# Fitting a nanobody to a PBECR2 nuclease fold protein

Our starting design is a 117-residue nanobody that sits against a largely helical patch of its target, a PBECR2 nuclease fold domain-containing protein from Sedimentibacter. All structures and binding outcomes here are computed rather than measured.

Target: MSEKFDIDNVVENVYELGLLKLSIIELLGIEAQESKILISKDKITYTKKHCKDYSCYDEFKLHTEAAPEIIESPDYVGIHPKGDSIVFIKEISKNVLVAVRLSNTDKKWVKTIYPITDAKLNNYIRSGRLKKVDK

Starting binder: QVQLQESGGGLVQPGGSLRLSCAASGSISSGDLVGWYRQAPGKQREPVAISVDEDVPFYAEPVKGRFTISRDNAQNKVYLQMNSLKPEDTAVYYCWLFSDRTERLSWGQGTQVTVSS

Computed backbone of the complex, before any changes:
């Protein structure tokens, strides 16, 4: 199960945020296996570059710590145009994107977490980059 | 590996001010994240302020409007100006730096701030 994810109290080198489920793999049509989705201590610090995309620190913290929920029950999933990462998108208050690096192993690493605008989300949908995940 | 050393802590009365400095042993680049955490006795570390890029600061809610983070990349220094200090600001203050280029996190040794009558 995923560990408690508190970006201000990072005591472990690695946190498990969730699972790349078989249903998502099938929806995306990719060669992958069910995998743990992990974030490193250093990547948690890196994501703090996205404070500027929010109005205050508490908003940034709330949306970033939603990453396990975003992975567990995304609204949309897709493959980055370069083919090197899976994106998970869910509306919390803002739409948040979690990018997860593809690999040939059963472990996938978070690359970045940031909010996207409604306009950018719509552009991704219209271009065919995203698949809606049925509830 | 960048080394960090804080200074400027001390004892101050409520309502007073202090300016903390953090000296880095290596270059601070405009893309680096720099910030401050604090830890009171028996509590977990909590965020105070972050400087994203050289001119975009963010603050934890308890210090918003009273504290100002700044940096001088040419002098390899980070500052925390603390105004309108309250007893609940009493803590050890740690500066930290996350290098954009190396993706490595560095912590300072901490400096004690005590706000008491």

Numbering runs sequentially along each chain, without an antibody scheme. The target presents three lysines: Lys48 meets binder Leu33, Tyr37, Ile50 and Trp96, while Lys49 and Lys52 form salt bridges with binder Asp100 and Asp53, respectively.

## 1. G31D

Binder Gly31, in CDR1, grazes target Lys49. Can you tell me whether binding gets worse or better with G31D?

Prediction: Much worse, most likely. No reliable binding pose emerges. An acid near a lysine looks attractive, but this loop may depend on glycine's small size or backbone freedom.

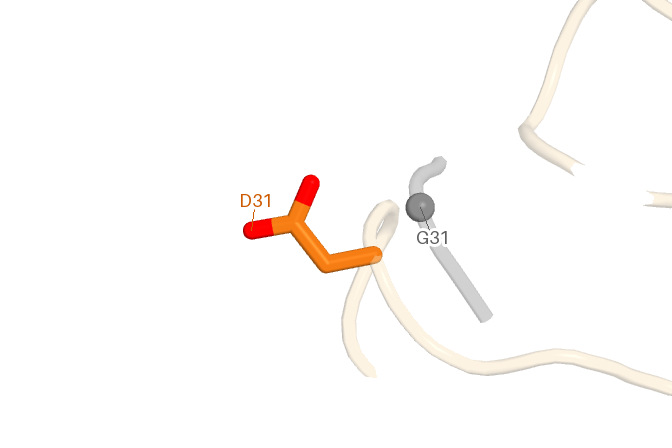
G31D, with the old side chain gray and the new orange; target residues, otherwise blue, are too distant to draw. Throughout, dashed lines are the polar contacts of just the one model drawn; the text counts only contacts that most of the models share.

## 2. L33W and D100E

Binder Leu33 rests against target Lys48 and Lys49, and binder Asp100 pairs with the latter. Is L33W with D100E likely to strengthen binding?

Prediction: No, it probably weakens it greatly. The binder's placement becomes uncertain. Tryptophan may crowd the lysines, or the longer glutamate may misalign the salt bridge.

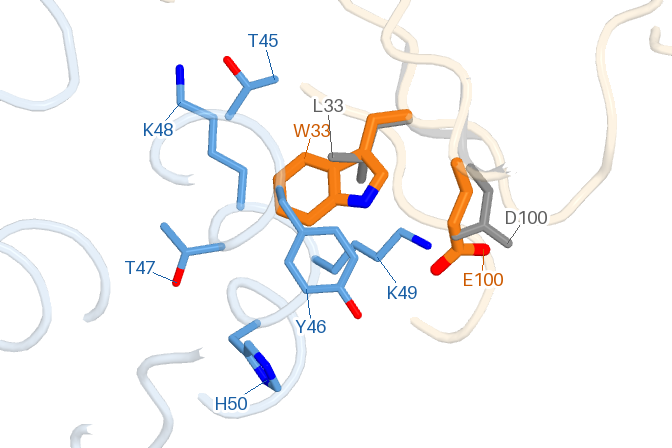
L33W and D100E beside target residues Thr45 through His50.

## 3. V52P and V56H

In CDR2, binder Val52 contacts target Lys49 and Lys52, while binder Val56 only brushes Lys52. Are V52P and V56H worth making?

Prediction: Probably, yes. A gain in binding is expected, and this becomes the running best. Pro52 lies against target Lys49 and Cys51, and His56 against Lys52. Binder Ile50 also gains target Cys51, and binder Leu105 gains Thr45. Proline may stiffen the loop while histidine covers more of the lysine, though we cannot divide the credit.

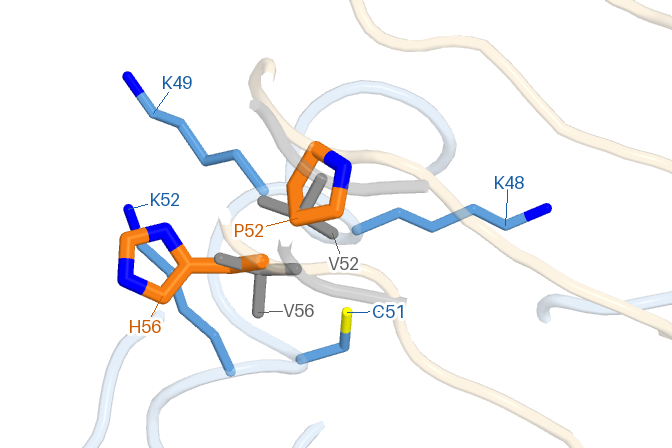
V52P and V56H with target Lys48, Lys49, Cys51 and Lys52.

## 4. H56R and L105K

Binder His56 leans on target Lys52, and Leu105, in CDR3, on target Thr45. Is the H56R, L105K design a stronger binder than the running best?

Prediction: No, far weaker, with no dependable pose. Both mutations add positive charge, which a lysine-rich surface plausibly repels.

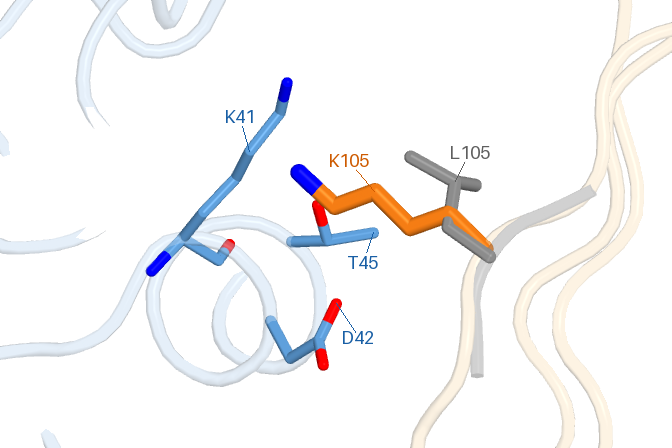
L105K with target Lys41, Asp42 and Thr45.

## 5. P52L and E103Q

Binder Pro52 contacts target Lys49 and Cys51; Glu103, in CDR3, skims target Asp42 and Lys43. What is your verdict on P52L with E103Q: a help, a hindrance, or neither?

Prediction: A major hindrance. No convincing complex forms. Losing proline's constraint could be responsible, as could losing a negative charge near target Lys43.

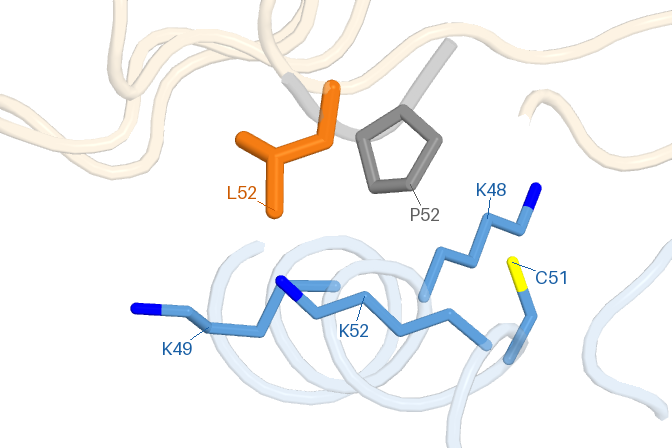
P52L with target Lys48, Lys49, Cys51 and Lys52.

## 6. L33E

Return to binder Leu33, lying against target Lys48 and Lys49. Does binding get worse or better with L33E alone?

Prediction: Far worse, most likely, and the pose is unresolved. Remember that lysine carries its charge at the end of a hydrocarbon stem. Leucine probably covers those stems, where a carboxylate would be costly to bury.

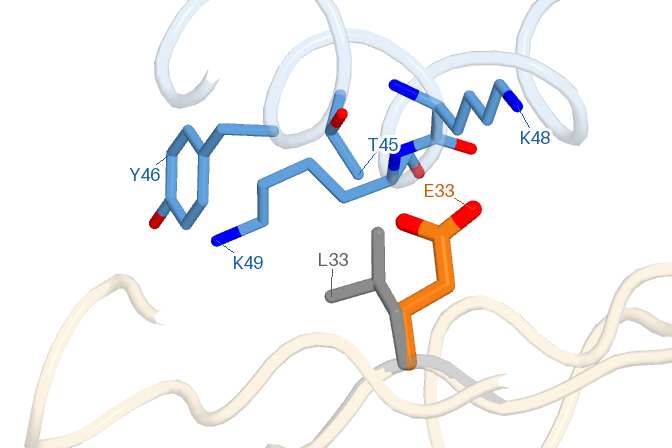
L33E with target Thr45, Tyr46, Lys48 and Lys49.

## 7. L33D and P52Y

Binder Leu33 and Pro52 share target Lys49, and also touch Lys48 and Cys51, respectively. Is L33D with P52Y likely to strengthen binding?

Prediction: No, it probably weakens it severely. The binder finds no clear seat. Aspartate may share glutamate's difficulty at position 33, and tyrosine may be too bulky for proline's place.

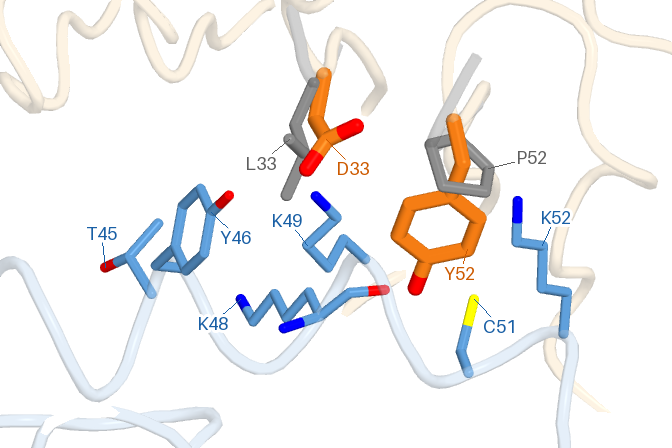
L33D and P52Y near target Lys48, Lys49, Cys51 and Lys52.

## 8. H56S

Binder His56 lies along target Lys52. Suppose we shorten it with H56S: is that worth it?

Prediction: Not for binding; little change is expected, and His56 stays. Serine hardly reaches Lys52. Binder Phe58 picks up target Ser55, while binder Pro52 loses Lys49. The histidine ring therefore seems dispensable.

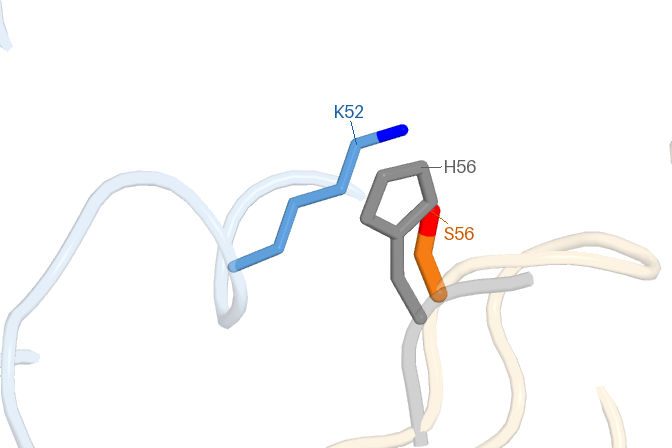
H56S beside target Lys52.

## 9. P52D and W96Y

Binder Pro52 meets target Lys49 and Cys51, and Trp96, in CDR3, meets target Lys48. Does the P52D, W96Y design bind more strongly than the running best?

Prediction: No, more weakly, and in a different pose. Asp52 forms a salt bridge with target Lys43 and both hydrogen-bonds to and rests on Tyr46; Tyr96 contacts target Asp42. These new partners apparently do not repay the loss of the earlier arrangement.

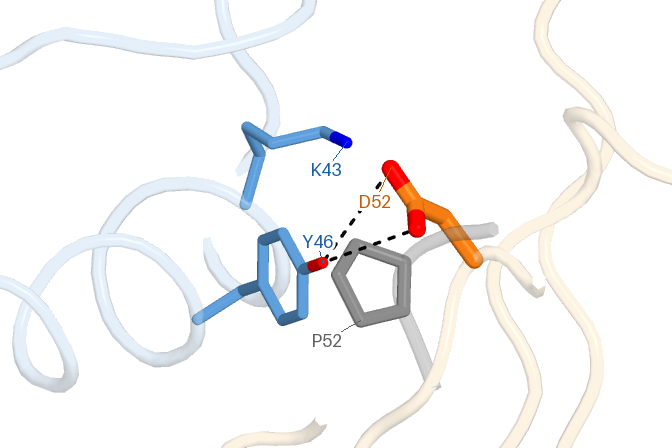
P52D with target Lys43 and Tyr46.

## 10. F58E

Binder Phe58, in CDR2, covers target Cys51, Lys52, Cys56 and Tyr57. Would you call F58E a help, a hindrance, or neither?

Prediction: A severe hindrance, leaving no trustworthy pose. The cysteines and tyrosine offer a largely nonpolar surface, probably a poor home for a charge.

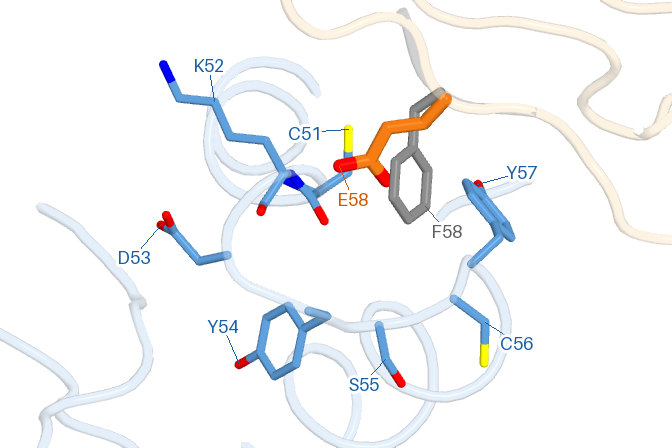
F58E beside target residues Cys51 through Tyr57.

## 11. H56V and S99P

Binder His56 touches target Lys52, while Ser99, in CDR3, has no lasting target contact. Can you say whether binding gets worse or better with H56V and S99P?

Prediction: Much worse, most likely. The binder cannot be placed reliably. Valine occupies position 56 in the starting design, and the contacts do not explain why this pair fares so badly.

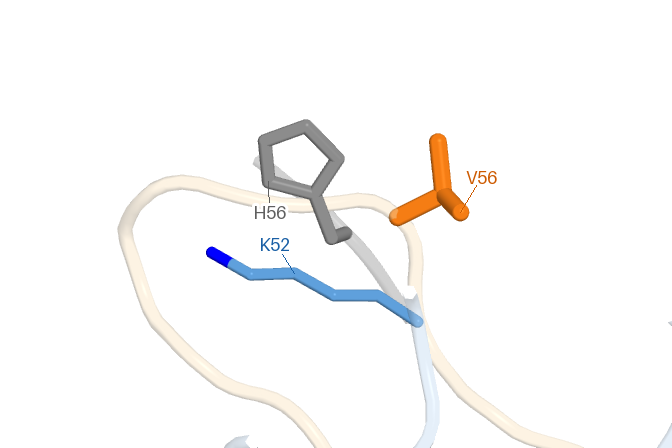
H56V beside target Lys52.

## 12. Y59F and L105Y

Binder Tyr59, in CDR2, grazes target Tyr57, and binder Leu105 rests on target Thr45. Is Y59F with L105Y likely to strengthen binding?

Prediction: No, it probably weakens it sharply, and no settled pose appears. A large ring at 105 may crowd the target helix, although the lost hydroxyl at 59 could also matter.

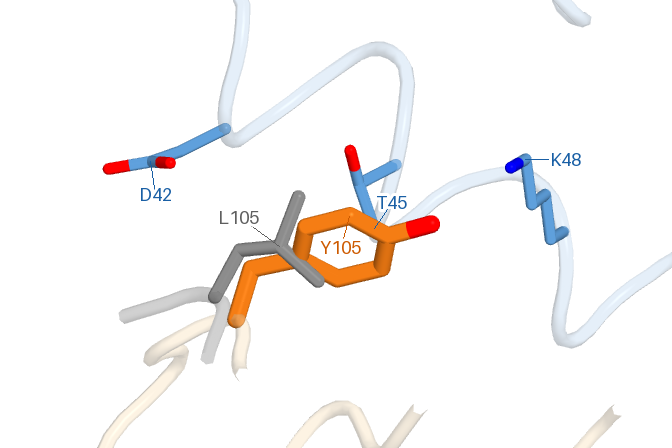
L105Y with target Asp42, Thr45 and Lys48.

## 13. Y59S and L105I

Take the same binder residues, Tyr59 near target Tyr57 and Leu105 on target Thr45. Are Y59S and L105I worthwhile?

Prediction: Not for binding; no real change is expected, and neither is kept. Ser59 makes no steady contact, Ile105 just reaches Thr45, and binder Phe98 loses target Asp42. These contacts appear to contribute little.

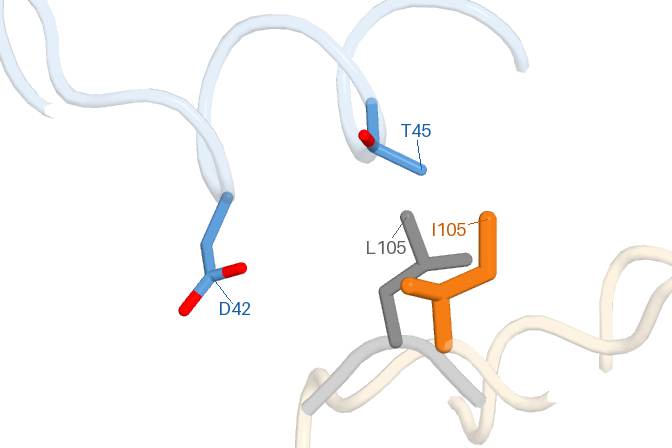
L105I with target Asp42 and Thr45.

## 14. D53S and L105Y

Binder Asp53, in CDR2, forms a salt bridge with target Lys52, while binder Leu105 contacts target Thr45. Do D53S and L105Y give a stronger binder than the running best?

Prediction: No, a much weaker one, without a credible pose. Removing the salt bridge may hurt, but L105Y also appears in design 12, so tyrosine remains a suspect.

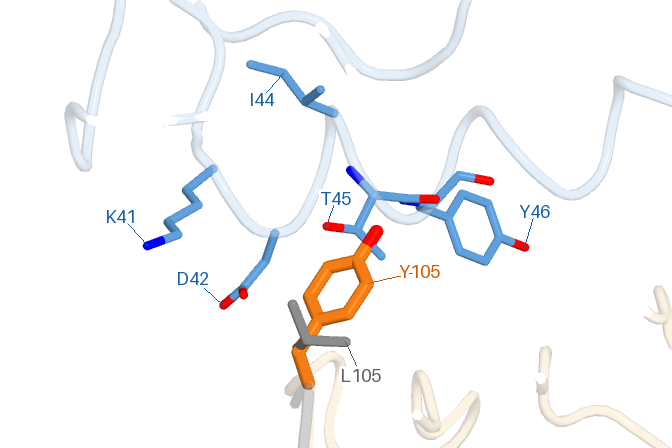
L105Y with target Lys41, Asp42, Ile44, Thr45 and Tyr46.

## 15. F58M

Binder Phe58 spreads its ring across target Cys51, Lys52, Cys56 and Tyr57. Could you give me your verdict on F58M: a help, a hindrance, or neither?

Prediction: A great help, and the new running best. Met58 keeps target Cys51, Cys56 and Tyr57. Binder Pro52 now contacts target Lys52, and binder Leu105 leaves Thr45. Methionine is nonpolar yet flexible, so it may follow this surface more closely than a rigid ring.

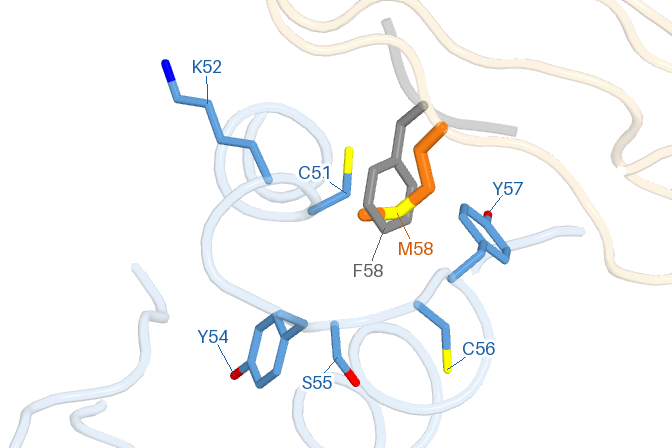
F58M near target Cys51, Lys52, Cys56 and Tyr57.

## 16. L33I and S99P

Binder Leu33 still lies on target Lys48 and Lys49, and binder Ser99 has no regular target partner. Does binding get worse or better with L33I and S99P?

Prediction: Better, most likely, and both are kept. Ile33 touches the same lysines and Pro99 gains no partner, so contacts alone do not explain it. A snugger fit or stiffer CDR3 is possible. Since S99P also appears in design 11, its effect may depend on the accompanying residues.

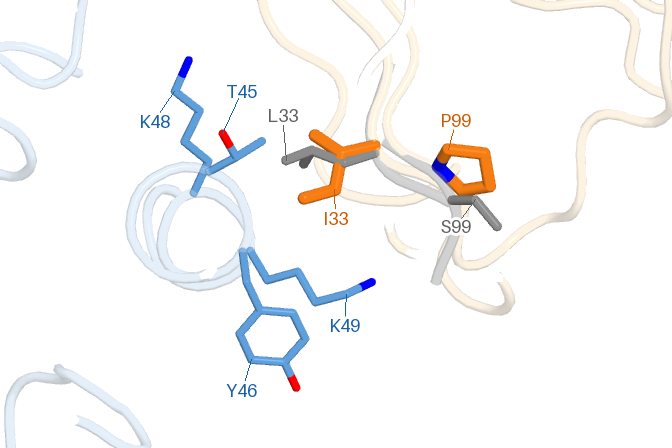
L33I and S99P with target Thr45, Tyr46, Lys48 and Lys49.

## What this target wants

Design 16 is the overall best, carrying L33I, V52P, V56H, F58M and S99P. Its interface is confidently modelled, and its predicted binding is far better than the starting design's.

Final binder: QVQLQESGGGLVQPGGSLRLSCAASGSISSGDIVGWYRQAPGKQREPVAISPDEDHPMYAEPVKGRFTISRDNAQNKVYLQMNSLKPEDTAVYYCWLFPDRTERLSWGQGTQVTVSS

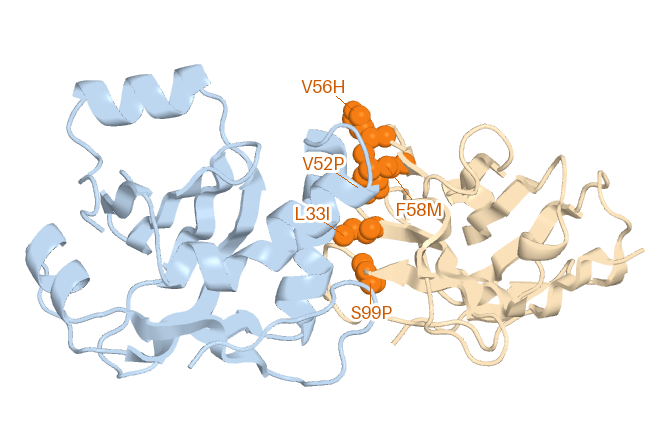
The final complex, target pale blue and binder pale orange, with side chains that differ from the start as orange spheres.

The predictions favor covering the target's lysine stems with nonpolar binder residues (Ile33, Ile50, Pro52 and Trp96) while Asp53 and Asp100 meet the charged tips of target Lys52 and Lys49. The clearest single gain is flexible, nonpolar Met58 against target Cys51, Cys56 and Tyr57. Around these, binder Tyr37 hydrogen-bonds to target Asp8 and Lys48, the backbone of binder Gly31 to Lys49, and binder Phe98 covers target Thr45 and Tyr46.

Binder positions 56 and 59 appear to tolerate serine. The predictions disfavor acids at 31, 33 and 58, despite the nearby lysines. Less certainly, because the evidence comes from paired mutations, they also argue against tryptophan at 33, replacing Pro52, tyrosine at 105 and added positive charge.